User: The starting design is a 63-residue minibinder against an AB hydrolase-1 domain-containing protein from the Microgenomates group.

Target: MKKVAFVIPGFGYSPKREEYQAIGGFFRQKGIKPIYVEVKWKYSIISDNVSEFIKLFNHTKADRKYVLGFSFGAMIAYLSAAQEKVDALILCSLSPYFSEDLPDIKDSWKKYVGKKRLKDFEQISNNKLASKINSETYLLFGTKEGSEVKKRVKGTYNSLKNNKHLISLAGVKHNLTDERYLKEVEKIIDQLC

Starting binder: MTKKEIEKEVDRFVKRAERKPKKYGITDKELTKMKKKLEKLIKNDFDPEMFAAAFKLFDIVED

The two are predicted to dock like this:
Amino acid sequence: MKKVAFVIPGFGYSPKREEYQAIGGFFRQKGIKPIYVEVKWKYSIISDNVSEFIKLFNHTKADRKYVLGFSFGAMIAYLSAAQEKVDALILCSLSPYFSEDLPDIKDSWKKYVGKKRLKDFEQISNNKLASKINSETYLLFGTKEGSEVKKRVKGTYNSLKNNKHLISLAGVKHNLTDERYLKEVEKIIDQLC
Amino acid sequence: MTKKEIEKEVDRFVKRAERKPKKYGITDKELTKMKKKLEKLIKNDFDPEMFAAAFKLFDIVED
Repeated sequence: MKKVAFVIPGFGYSPKREEYQAIGGFFRQKGIKPIYVEVKWKYSIISDNVSEFIKLFNHTKADRKYVLGFSFGAMIAYLSAAQEKVDALILCSLSPYFSEDLPDIKDSWKKYVGKKRLKDFEQISNNKLASKINSETYLLFGTKEGSEVKKRVKGTYNSLKNNKHLISLAGVKHNLTDERYLKEVEKIIDQLC
Repeated sequence: MTKKEIEKEVDRFVKRAERKPKKYGITDKELTKMKKKLEKLIKNDFDPEMFAAAFKLFDIVED
């Protein structure tokens, strides 16, 4: 049985960073081949990030396909799992840029998102897409993260039907390099079938 | 540095970077400084308003 796991970094990051390499190591120890996703961040909108990832996902031959994403990479993972059969979905500190989150951003800051990116975010509903996700789903957040991330993670948990797990990391910030975060991610990966 | 001060610094940089003619806007030293600020915005405890600046700054400084 061939198993692969896609590791999707946060916005602006390369998956070559040590935290993503460590997660890839956790997958390899379980006989799961890690695929480090290179995202083209410049001038991109989330629909393009998802489309490019789905191309890679569908061209990869495996019996089981897992997807892990951090922050903005967790948004890419979530949107992809609403379109494709993902055997397990691991969402680390899911970013709050779904249509339901946008009213919480003041107009003075929205101008920096850019009209094209903002219009694309406005078209993606976390609540509506939740019904299309049949994957076993792990949602992680740190208790010291900003309230918007915590609200989005808990909202996503509540919108998913079943086969879902919510993991609260005491004392942890929006920081995947924290050893406490990595230990919990390793624990989840050790439990994958 | 306060969120309001960060907004003003970002706004000043963006306005200069988009000014015509482009030589008028930005030196190599300023680009390096703003790249470092972008790294901090990405790494900081997540605030979606402050992080919104990262989308714009990434497009400018990686040009």

How does it sit?

Model: Binder helix 3 lies against the target's Phe11, Phe72 and Tyr97, and the preceding loop reaches target Pro96 and His174. Helix 1 meets target Trp109 and Tyr112, while helix 2 touches target Tyr13. Every structure and binding outcome here is computed rather than measured.

User: Binder Phe51 rests against target Phe11 and Tyr97. Would F51Q make the binder better?

Model: Probably, yes. Gln51 keeps those neighbours and adds target Phe72. A slimmer, flexible side chain may fit better, though helix 1 contacts also shift. This variant becomes the incumbent, the design that further swaps build on.

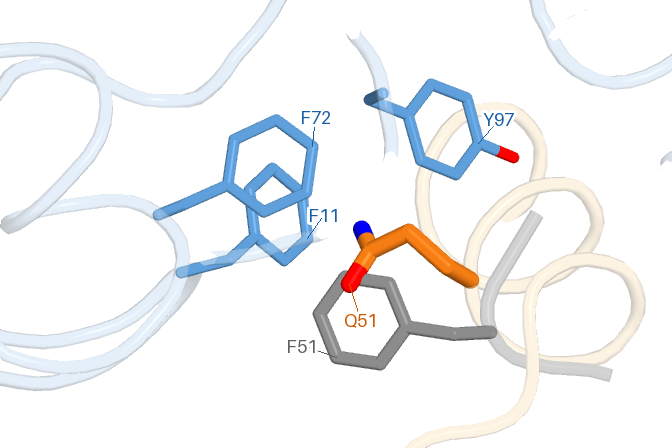
F51Q beside target Phe11, Phe72 and Tyr97, with the old side chain gray, the new one orange and target residues blue. Here and below, any dashes link polar atoms that lie close in one sampled model; the text follows the consensus of the predictions, so the two can differ.

User: Binder Lys56 touches target Tyr112, and their backbones hydrogen-bond. What is expected of K56F?

Model: Likely impaired binding, so Lys56 stays. Phenylalanine adds no contact, while binder Glu7 loses its salt bridge to target Lys106. The ring may unsettle helix 1.

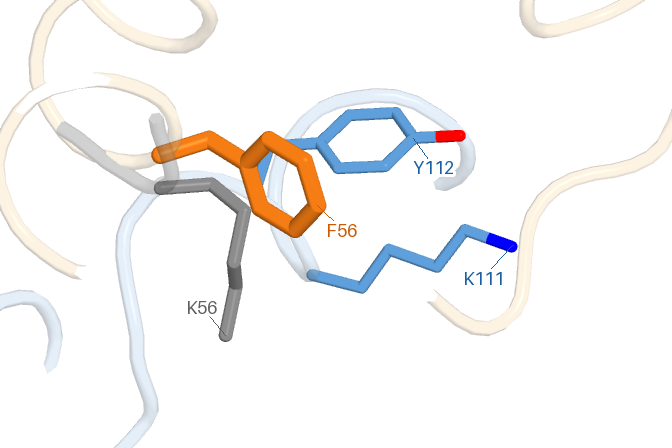
K56F beside target Lys111 and Tyr112.

User: Binder Asp59 hydrogen-bonds to target Tyr43 and pairs with Arg117. Is the effect of D59L on affinity positive, negative or null?

Model: Strongly negative in the prediction, with no reliable placement of the binder. Leucine can replace neither the carboxylate's salt bridge nor its hydrogen bond, which probably explains the drop.

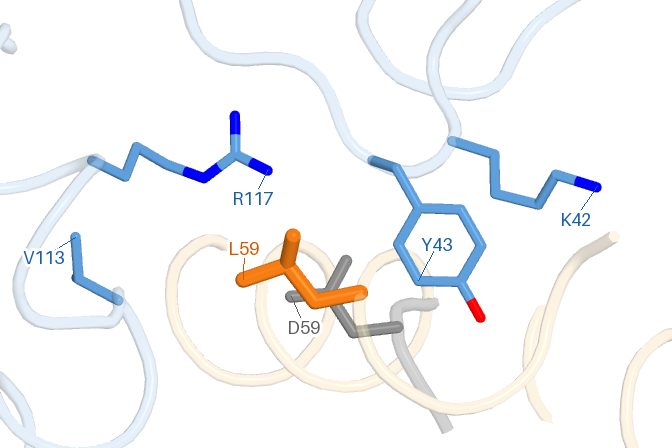
D59L among target Lys42, Tyr43 and Arg117.

User: In the incumbent, binder Asp45 only grazes target Gly146 and His174. Would D45Q help?

Model: Probably, yes, and it is carried forward. Gln45 merely brushes target Glu145 and Gly146, while binder Glu39 gains polar contacts with target Tyr13 and Arg17. Removing a negative charge near Glu145 may help.

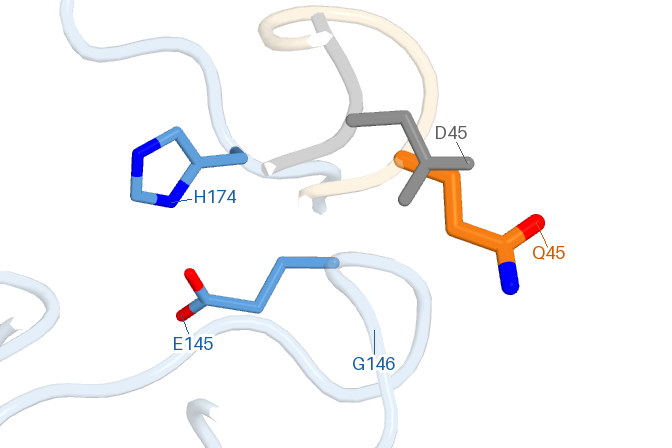
D45Q near target Glu145, Gly146 and His174.

User: Binder Phe55 nestles among target Phe11, Phe72, Tyr97, Val113, Arg117 and Phe121. How should F55M compare with the incumbent?

Model: Likely comparable, so the incumbent stands. Methionine loses Val113 and Phe121 but keeps the rest, suggesting that a flexible hydrophobic chain can replace the ring.

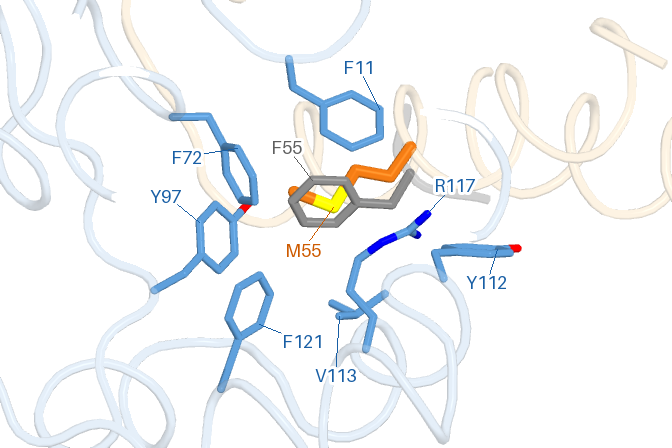
F55M among target Phe11, Phe72, Tyr97 and Phe121.

User: Binder Lys43 touches target Tyr13 near the like-charged Arg17, binder Ala54 grazes target Phe11, and binder Phe55 fills its pocket. Which way does K43Q/A54Y/F55M move affinity?

Model: Upward, by prediction, making this the incumbent. Gln43 hydrogen-bonds to target Asn175, Tyr54 leans on target Phe11, and Met55 occupies the pocket. Less repulsion and added packing are both plausible. F55M alone looks neutral, and the other swaps cannot be separated.

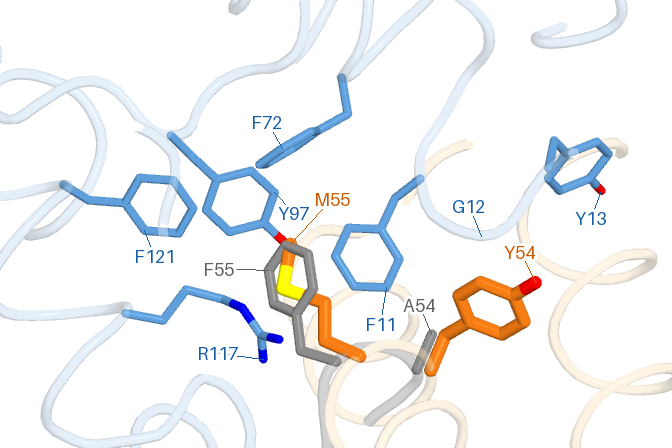
F55M and A54Y with target Phe11, Tyr13, Phe72 and Tyr97.

User: Binder Glu39 now lies against target Tyr13. Would E39Q be an improvement?

Model: Probably not; it looks worse. Gln39 hardly reaches Tyr13, and helix 1 contacts rearrange. The charge may suit nearby target Arg17, although the incumbent has no salt bridge there.

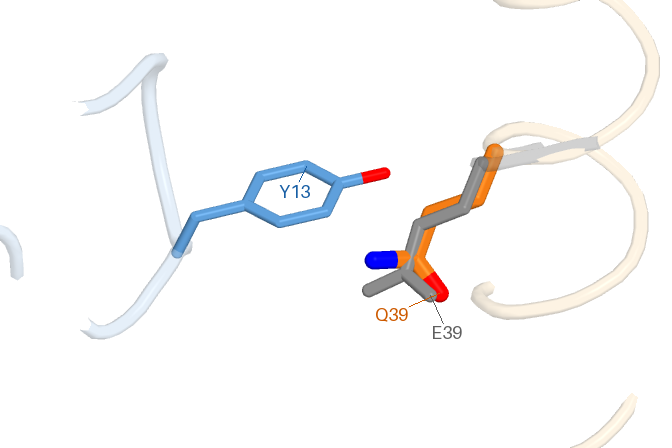
E39Q beside target Tyr13.

User: Binder Asp11 pairs with target Lys111, touches Trp109 and hydrogen-bonds to Tyr112. Binder Gln51 and Tyr54 meet target Tyr97 and Phe11, respectively. What is expected of D11M/Q51N/Y54I?

Model: Likely much weaker binding. Met11 keeps only packing against Tyr112, and Ile54 scarcely reaches Phe11, though Asn51 gains a hydrogen bond to Tyr97. Lost polar contacts and lost ring packing may both contribute.

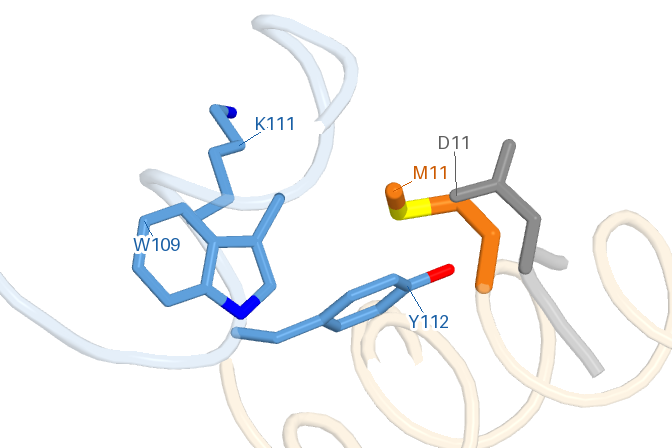
D11M beside target Trp109, Lys111 and Tyr112.

User: Binder Pro48 touches target Glu148, and its backbone bonds to target Tyr97. Is P48Y positive, negative or null?

Model: Null, as modelled, so proline stays. Tyr48 hydrogen-bonds to the backbone of target Pro96 and spreads across Tyr97, Asp104, Ile105 and Glu148. The contacts do not explain why this brings no gain.

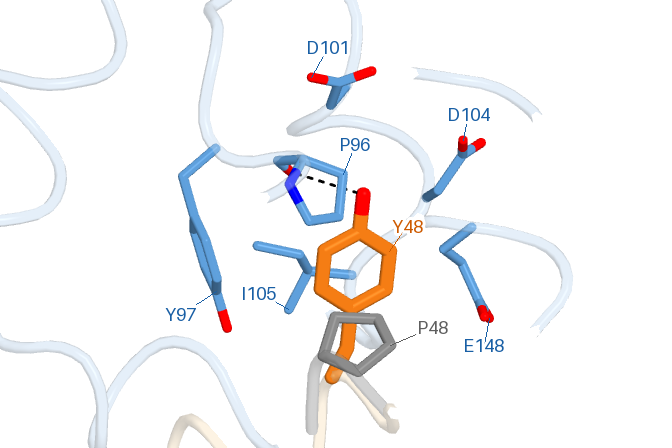
P48Y among target Pro96, Tyr97, Asp104, Ile105 and Glu148.

User: Binder Lys15 sits near target Lys111, binder Phe58 covers target Phe11, Gly12, Trp41 and Lys42, and binder Asp59 holds target Tyr43 and Arg117. Would K15W/F58Q/D59S make the binder better?

Model: Probably not; it looks far worse, and no dependable bound arrangement emerges. Losing the aromatic packing and the salt bridge is a plausible cause, consistent with D59L, but no single swap can be blamed.

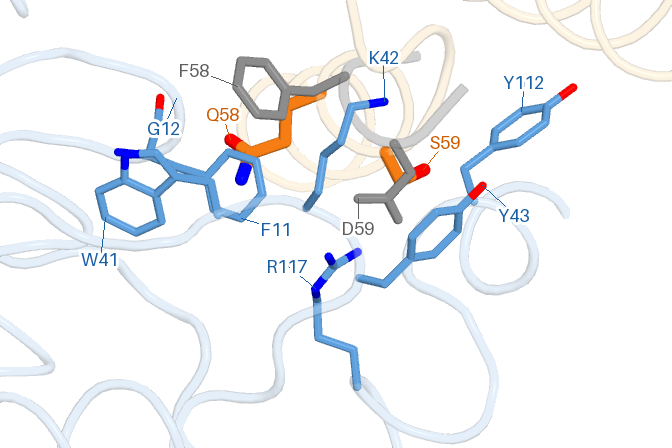
F58Q and D59S laid onto the incumbent's pose, near target Phe11, Trp41, Tyr43 and Arg117.

User: Binder Phe46 tucks against target Pro96, Tyr97, Val149 and His174. How should F46W fare against the incumbent?

Model: Likely worse. Trp46 keeps those contacts and adds target Glu148, but binder Met55 loses target Phe72. The larger ring may nudge helix 3 out of position.

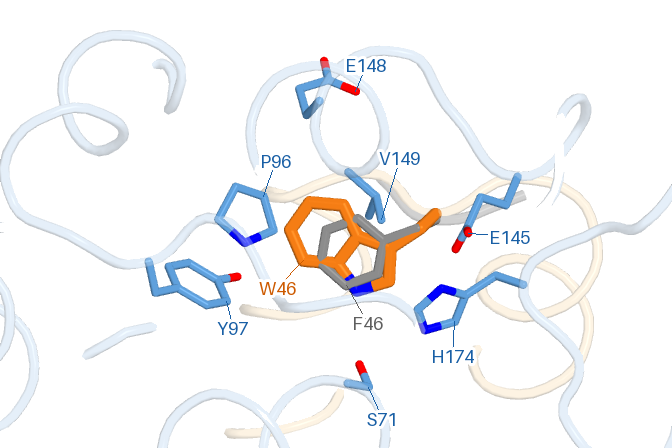
F46W among target Pro96, Tyr97, Glu148, Val149 and His174.

User: Binder Met55 contacts target Phe11, Phe72, Tyr97, Arg117 and Phe121. What effect does M55R have on affinity?

Model: A large negative one is predicted, with no trustworthy pose. Arginine would presumably bury a charge among aromatic rings and beside Arg117, a cost that phenylalanine and methionine avoid.

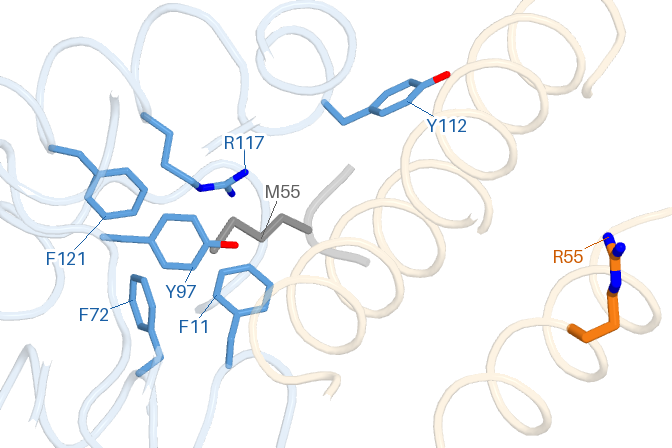
M55R laid onto the incumbent's pose, among target Phe11, Phe72, Tyr97 and Arg117.

User: Binder Glu39 touches target Tyr13, binder Gln43 bonds to target His174 and Asn175, and binder Phe46 sits by target Pro96 and Tyr97. Would E39T/Q43W/F46H help?

Model: Probably not; it looks much worse. Thr39 only skims Tyr13, Trp43 trades its partners for target Tyr13 and Arg17, and His46 loses Tyr97 and a backbone bond to target Glu145. Together, these changes may loosen helix 2 and the loop.

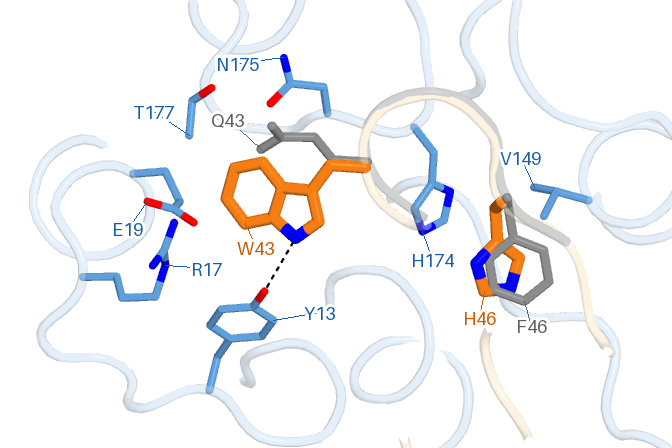
F46H and Q43W with target Tyr13, Arg17, His174 and Asn175.

User: Binder Pro48 meets target Tyr97 and Glu148, binder Ala52 meets target Tyr112 and Val113, and binder Tyr54 meets target Phe11. What is expected of P48V/A52L/Y54R?

Model: Likely severe impairment, and the binder cannot be placed with confidence. Leucine may crowd a space suited to alanine, and arginine may replace the ring poorly, but neither is tested alone.

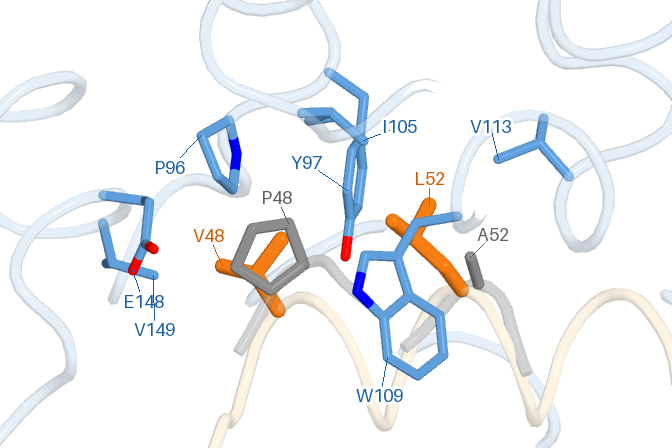
A52L and P48V with target Pro96, Tyr97, Trp109 and Val113.

User: Binder Ile60 lightly brushes target Lys42 and Tyr43. Is I60E positive, negative or null?

Model: Predicted to be strongly negative, with no convincing complex. The sparse contacts of Ile60 do not explain this; it might support the binder's own fold.

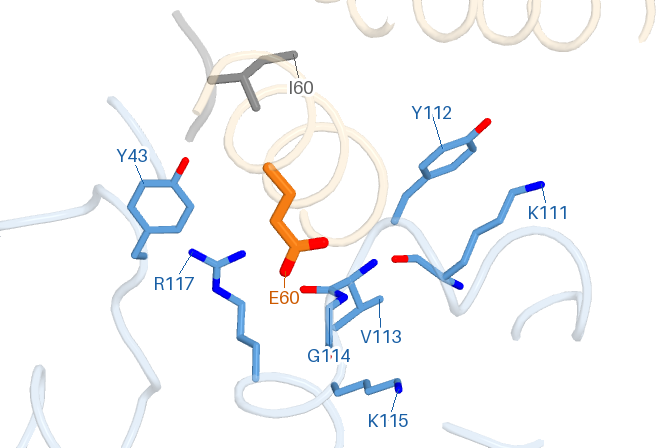
I60E laid onto the incumbent's pose, near target Tyr43, Lys115 and Arg117.

User: Which design comes out best overall?

Model: The incumbent carrying K43Q/D45Q/F51Q/A54Y/F55M. It is predicted to bind far better than the start, with a confidently modelled interface.

Final binder: MTKKEIEKEVDRFVKRAERKPKKYGITDKELTKMKKKLEKLIQNQFDPEMQAAYMKLFDIVED

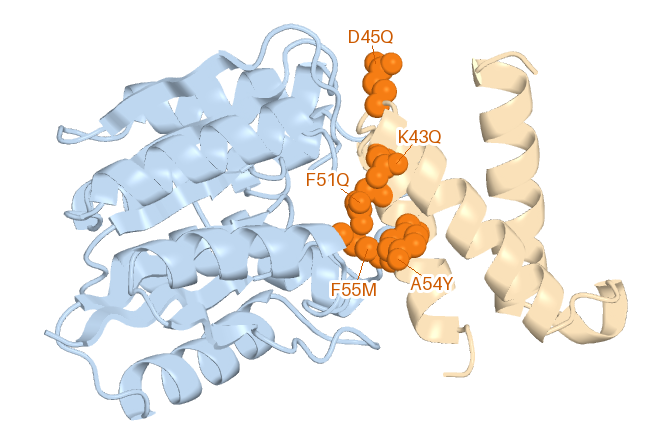
The final complex, with the target pale blue, the binder pale orange and side chains that differ from the start as orange spheres.

User: What does this target want from a binder?

Model: The predictions favor a hydrophobic centre with polar anchors around it. On the binder, that means methionine or phenylalanine at 55 in the aromatic pocket, Phe46 in the loop, and Asp59 facing target Tyr43 and Arg117. Binder Tyr54 and Phe58 cover target Phe11, while binder Asp11 and Gln43 supply hydrogen bonds, though support for these comes only from combined swaps.

They also favor neutral glutamine at binder positions 45 and 51, and keeping Glu39, Lys56 and Ile60. Avoid arginine at 55, glutamate at 60, removing the carboxylate at 59, and extra bulk at 46. Position 48 tolerates tyrosine, but its added contacts bring no predicted gain.